A tryptophan on a loop of the bacterial enzyme 2-amino-4-hydroxy-6-hydroxymethyldihydropteridine pyrophosphokinase offers a binder a broad aromatic surface, right beside a positively charged arginine. This enzyme is the target of an 86-residue helical minibinder. All structures here are computed, and the effect of each replacement is deduced from a model rather than measured.

Target sequence: MTEVFIAIGSNLSDPLGQARRAVAALARLPGSVLVQASSFYSSRPMGPADQPDYVNAVARLNTRLTPLALLDQLQSIELEQGRVRKDERWGPRTLDLDLLLFGDQIIRHERLIVPHYGMKEREFVLLPLAEIAPALVLPCGTPLAELVARCPHNDLAIIAPGADEQEPL

Starting binder: QSIEARFAREFKEMLAKYRELARQGRYEEGFLVFKEFDWKYSRGPFTREEAERIAEEGKKYEAEVKEIKADFREFLRREEEEAARQ

A model of the two together, with the target as the first chain:
Amino acid sequence: MTEVFIAIGSNLSDPLGQARRAVAALARLPGSVLVQASSFYSSRPMGPADQPDYVNAVARLNTRLTPLALLDQLQSIELEQGRVRKDERWGPRTLDLDLLLFGDQIIRHERLIVPHYGMKEREFVLLPLAEIAPALVLPCGTPLAELVARCPHNDLAIIAPGADEQEPL
Amino acid sequence: QSIEARFAREFKEMLAKYRELARQGRYEEGFLVFKEFDWKYSRGPFTREEAERIAEEGKKYEAEVKEIKADFREFLRREEEEAARQ
Repeated sequence: MTEVFIAIGSNLSDPLGQARRAVAALARLPGSVLVQASSFYSSRPMGPADQPDYVNAVARLNTRLTPLALLDQLQSIELEQGRVRKDERWGPRTLDLDLLLFGDQIIRHERLIVPHYGMKEREFVLLPLAEIAPALVLPCGTPLAELVARCPHNDLAIIAPGADEQEPL
Repeated sequence: QSIEARFAREFKEMLAKYRELARQGRYEEGFLVFKEFDWKYSRGPFTREEAERIAEEGKKYEAEVKEIKADFREFLRREEEEAARQ
């Protein structure tokens, strides 16, 4: 099995509930085992009158799927749970699942670039990833801790605890 | 400035950067310029109304997106062929 990391982003309608359902769907992926999910993060605190605009988390899995087969599964979850219309590149969507890392592989394909090209500069990826894999070193040799130290920290906060092996999702 | 006007301006800026890199044969760097734009406007946060306006504006540029993706696919194919000859 190969260790993989998947970024979860949810928006628009019940973003915390959608993020939780996404973790549950990842746990049911064929040929895969959900090892850990990070806490759920948002840039705005949840309040009685306010909903978070966007919720982020990272999931750690072990998988027997190939990178493109895994991508197909992630896109299926997005379609079933979050994406309003598949053919709108920039359209409204409520769930995004991005493959960040696939073992130590470097993948350059029009459908899939791994390590994910945007991860190195995004607090909403780096903080959840560092929570569950603080000692991670990217395939290029850069320690994750170094990326976190360089990344500006802008009001991103944990809004709900992550699941572990003993807690329901 | 409206979100769709900002999108259109930034798309055209991205496309100009892409085409200069592509003219120099630097297709991977050009593709990453496109992917940074693509990710910015795919991942929000945007309101539902803003995302709908972005999507409608984005339909105007489908041909350019297909061009960028086809160029990168061809670049990767050529790279693979050259590696196979060695």

The tryptophan is target W90, in the loop running from R89 to R93, and all three binder helices reach it. The binder's second helix also meets target D96, D98 and Y117, while the far end of its third lies along target R108 to E110. Each candidate is compared with the parent sequence, the best design up to that point.

## Candidate 1: F7S/I54M

F7S/I54M is predicted to destabilize the complex, and the parent sequence stays. Binder F7, in the first helix, and I54, in the third, both rest against target W90. Serine makes no lasting contact, methionine only grazes the ring, and binder D38 loses its hydrogen bond to it. A looser pocket around the tryptophan is the likely cost, though neither replacement can be blamed individually.

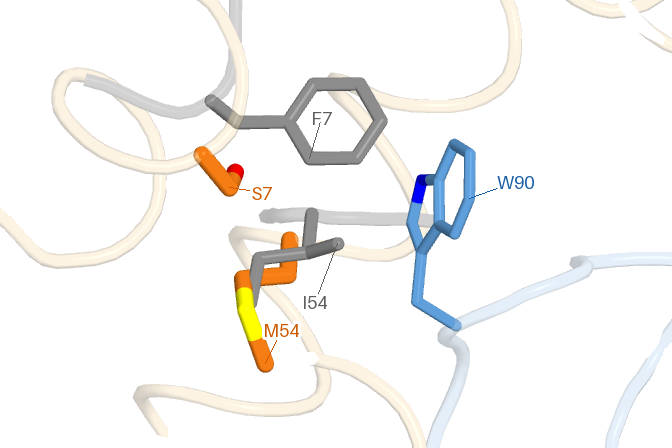
F7S and I54M beside target W90, with old side chains in gray, new ones in orange and target residues in blue. Each close-up shows one of several predicted models, with close polar atoms joined by dashes; a bond that most other predictions lack is treated as absent in the text.

## Candidate 2: E79Y

With E79Y the modelled interface deteriorates, so the replacement is dropped. Binder E79, late in the third helix, forms a salt bridge with target R108, whereas tyrosine finds no steady partner. The contacts do not show whether the missing bridge or the bulky ring is responsible.

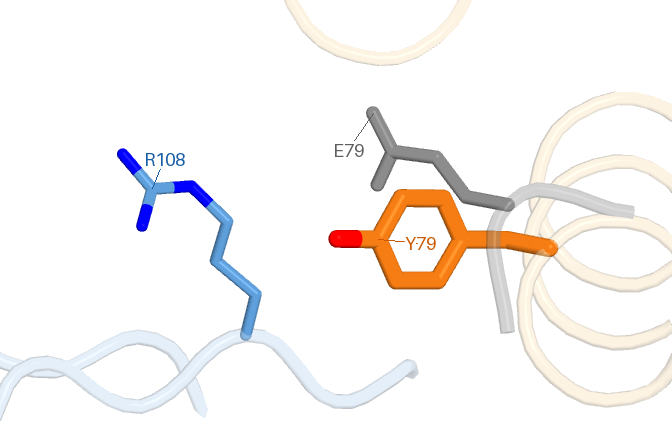
E79Y near target R108.

## Candidate 3: R43L/R48I

R43L/R48I leaves predicted binding about the same and is not retained. Binder R43, in the second helix, forms salt bridges with target D96 and D98 and a backbone hydrogen bond to target Y54. Leucine instead lies against target G9, N11 and D96. In the third helix, position 48 shifts from target L12 to P92. New packing may offset the lost polar contacts.

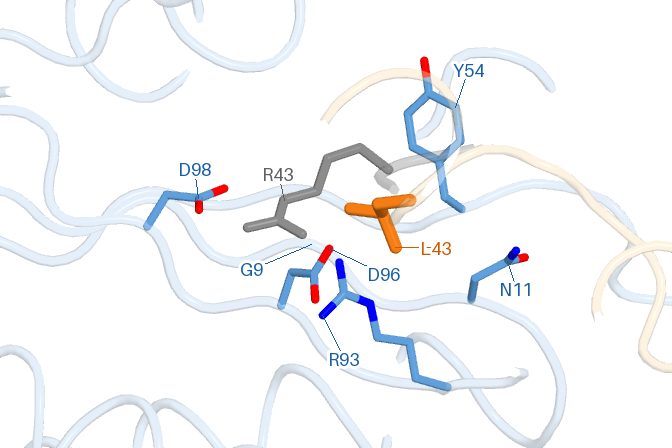
R43L among target G9, N11, Y54, R93, D96 and D98.

## Candidate 4: F34L/E79R

F34L/E79R is less likely to bind, by the model, and is set aside. Binder F34, in the second helix, brushes target W90, and the smaller leucine loses that touch. Arginine at 79 gives up the salt bridge to target R108 and makes no steady contact. A long, positive side chain may sit poorly there, but its effect cannot be separated from the leucine's.

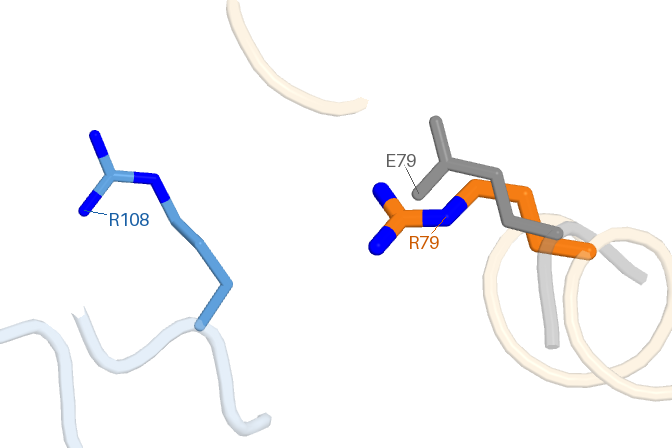
E79R near target R108.

## Candidate 5: E52Q

The modelled interface holds level with E52Q, and the parent sequence is kept. Binder E52, in the third helix, leans on target P92, which glutamine touches only lightly. Proline has no charge to pair with, so the glutamate's charge probably contributes little.

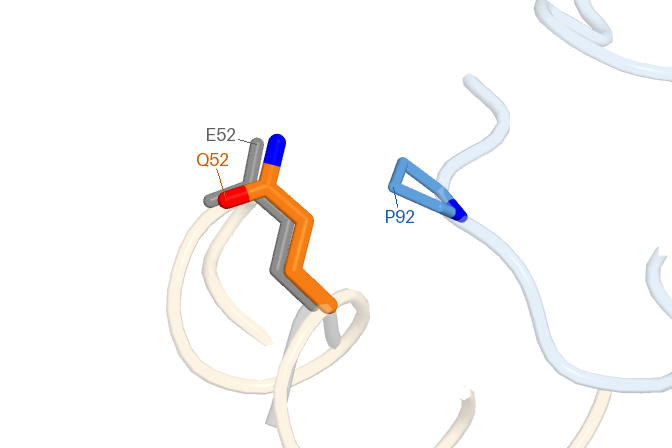
E52Q beside target P92.

## Candidate 6: F7I/K35E

For F7I/K35E, the model predicts a less stable complex, and neither replacement is kept. Isoleucine at binder position 7 fails to hold the contact with target W90. In the second helix, glutamate at 35 preserves lysine's packing against target Y117 and adds a backbone hydrogen bond to it. Both candidates lacking F7 fare worse, which suggests that its ring matters, although each carries another replacement.

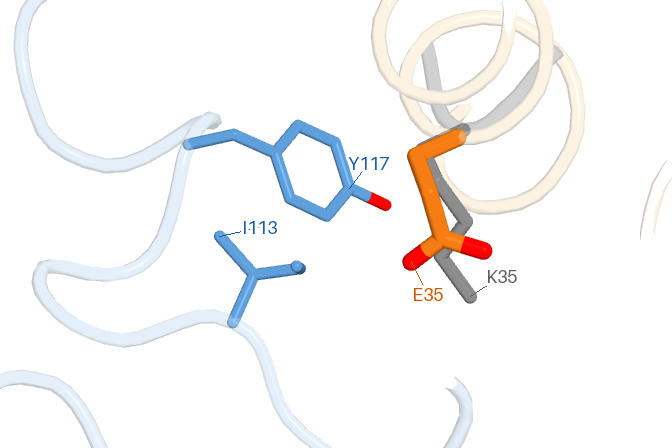
K35E with target I113 and Y117.

## Candidate 7: E52R

E52R makes no appreciable difference to predicted stability and is not adopted. Like glutamine, arginine only skims target P92, where the binder's glutamate lies closer. Negative, neutral and positive side chains all fare alike, so position 52 appears indifferent to charge.

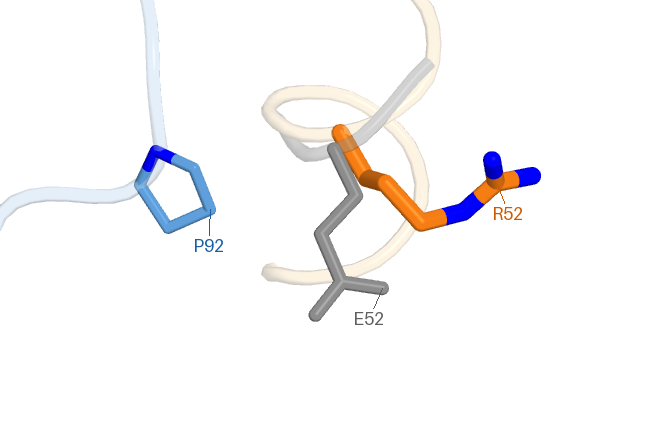
E52R beside target P92.

## Candidate 8: S42R/A55G

S42R/A55G is predicted to stabilize the complex and becomes the parent sequence. Binder S42, in the second helix, only brushes target R89, W90, R93 and D96. Arginine lays its long side chain against W90, although its charge comes near R93. Glycine at 55, in the third helix, keeps alanine's faint contact with target E88, W90 and G91.

Elsewhere, binder D38 gains a salt bridge with target R89 and binder V65 reaches W90, while binder R43 loses its bridge to target D96. A closer fit around the loop plausibly explains the gain, with credit belonging to the two replacements jointly.

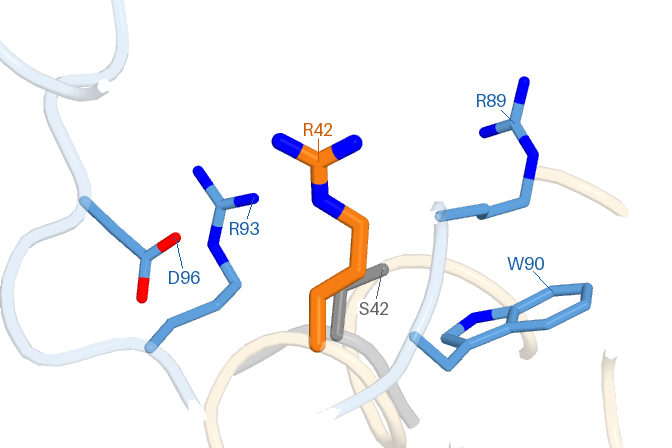
S42R among target R89, W90, R93 and D96.

## Candidate 9: K69Y

With K69Y the modelled interface improves, and this candidate takes over as the parent sequence. Binder K69, in the third helix, holds a positive charge close to target R89. Tyrosine removes that pairing, lies against the arginine and hydrogen-bonds to it. An uncharged ring with a hydroxyl suits arginine's flat, positive end, which probably accounts for the benefit.

Binder F34 also settles against R89, and binder P45 against target Y54. Binder F31 loses contact with target E110, and binder R43 its backbone hydrogen bond to target N11.

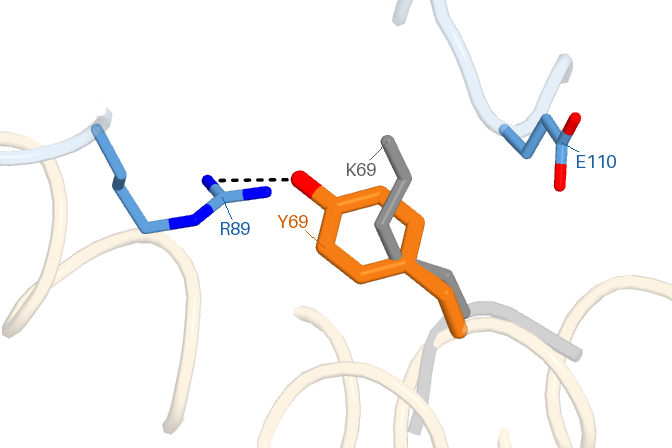
K69Y with target R89 and E110.

## Candidate 10: F46Y

F46Y is about as likely to bind as the parent sequence, by the model, and is not carried forward. Binder F46, in the loop between the second and third helices, makes a backbone hydrogen bond to target N11. Tyrosine merely grazes target N11, L12 and P52, and binder R48 leaves L12. These contacts at the rim seem to carry little weight.

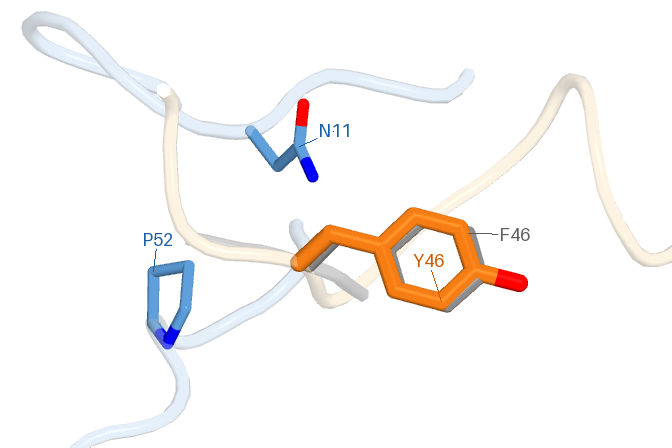
F46Y near target N11 and P52.

## Candidate 11: V65Y

The complex is predicted to be less stable with V65Y, so valine stays. Binder V65, in the third helix, nestles against target R89 and W90, but tyrosine touches only R89. Binder F11 and F34 both lose W90, and F34 also loses R89. The larger side chain probably disturbs a cluster that fits around a compact one.

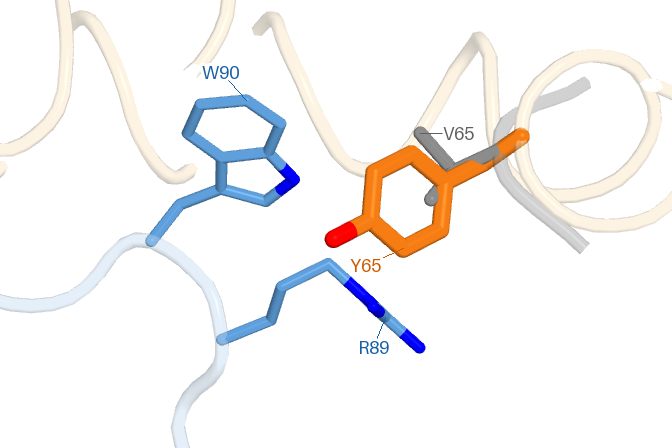
V65Y beside target R89 and W90.

## Candidate 12: V65E/Y69W

Under V65E/Y69W the modelled interface deteriorates sharply, and the candidate is discarded. Glutamate at binder position 65 keeps valine's contacts and adds a salt bridge to target R89 and a hydrogen bond to target W90, while binder D38 gains packing against W90. Tryptophan at 69, however, loses tyrosine's hydrogen bond and only brushes target R89 and E110.

As with V65Y, binder F11 and F34 come away from the loop. The new polar bonds apparently cannot repay the lost aromatic packing, though each replacement's share is unknown.

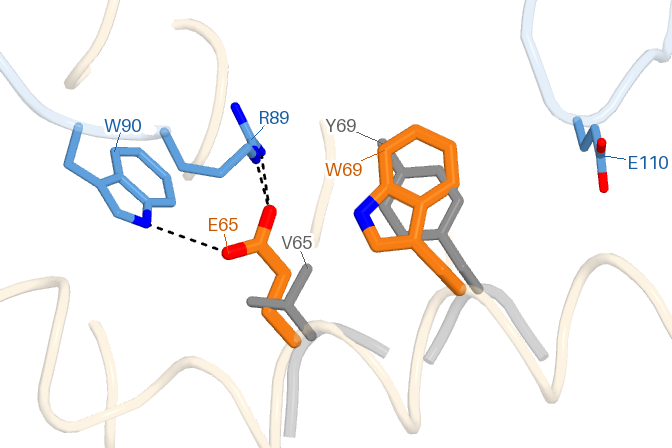
V65E and Y69W with target R89, W90 and E110.

## Candidate 13: K35Y

K35Y makes binding less likely, by the model, and lysine is retained. Binder K35 lies against target Y117, with its charge near target R89. Tyrosine removes that charge, keeps Y117 and adds target I113. Yet binder F34 loses R89, binder W39 loses Y117 and binder R43 loses target F124. The ring may gain its contact by displacing others along the second helix.

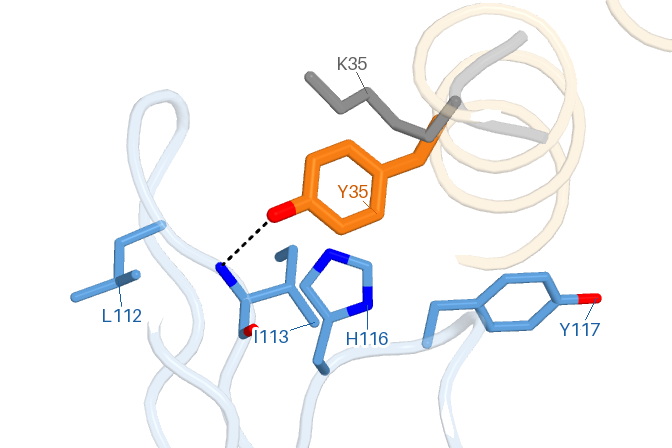
K35Y among target L112, I113, H116 and Y117.

## Candidate 14: A51S

Predicted stability is essentially unchanged by A51S, which is not taken up. Binder A51, early in the third helix, sits against target G91 and P92. Serine keeps only P92, and binder R43 loses its packing against target Y54. The position seems to tolerate a small polar side chain.

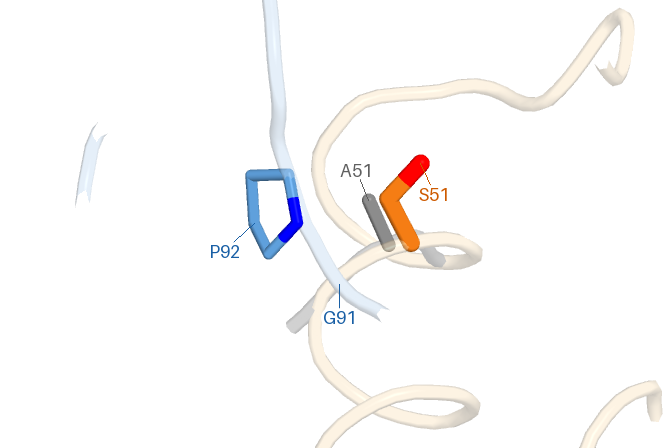
A51S against target G91 and P92.

## Candidate 15: E79Q

With E79Q the modelled interface neither improves nor deteriorates, and the parent sequence stands. Glutamine gives up the binder's salt bridge to target R108 and forms no steady contact. The bridge therefore looks dispensable, at least in this sequence. The earlier setback with tyrosine may owe more to bulk than to lost charge.

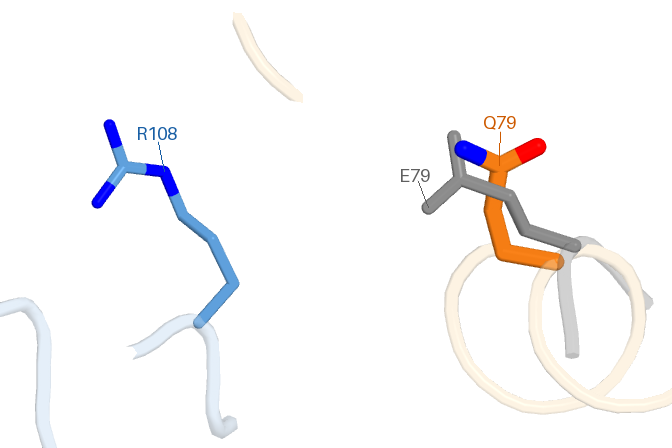
E79Q near target R108.

## Candidate 16: F37L

The model finds F37L about equally likely to bind, so the parent sequence remains. Binder F37, in the second helix, rests against target W90, while leucine makes only glancing contact. Evidently, not every ring around the tryptophan is essential in the model.

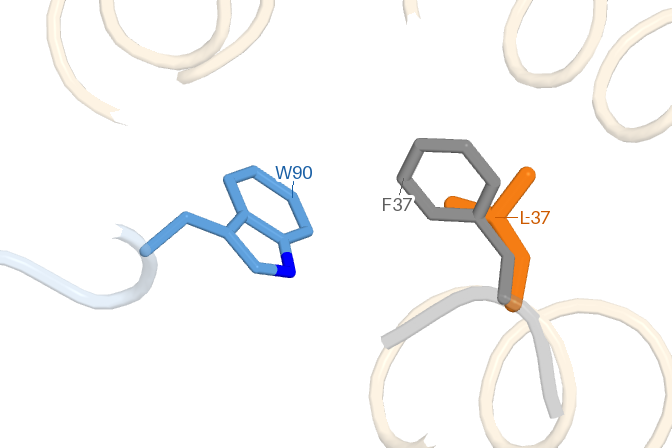
F37L beside target W90.

## The resulting design

The best design is candidate 9, which carries S42R/A55G/K69Y. It is far more likely to bind than the starting sequence, by the model, and its interface is predicted with confidence.

Final binder: QSIEARFAREFKEMLAKYRELARQGRYEEGFLVFKEFDWKYRRGPFTREEAERIGEEGKKYEAEVKEIYADFREFLRREEEEAARQ

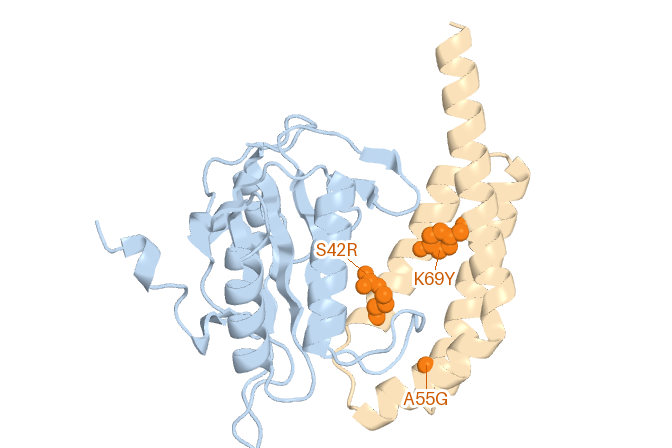
The whole final complex, with the target in pale blue, the binder in pale orange and side chains that differ from the start as orange spheres.

## What the target asks of a binder

The predictions favor a close, largely nonpolar enclosure of target R89 and W90. Binder F7, F11, F34 and I54 line it, with a compact valine at 65 and polar bonds from D38. At 69 they favor tyrosine over lysine, giving R89 both a ring and a hydrogen bond.

Arginine at binder position 42 is favored together with glycine at 55, and in the final model it forms salt bridges with target D96 and D98. Binder W39, never varied, lies among target D98, H116 to G118, R122 and F124. Binder positions 37, 46, 51 and 52 tolerate the replacements tried, as do 43 and 48 when changed together, and 79 accepts glutamine.

The predictions disfavor tyrosine at binder positions 35, 65 and 79, the V65E/Y69W pairing, and the combinations that remove F7 or F34. Above all, they weigh against adding a local contact at the expense of the packing around target R89 and W90.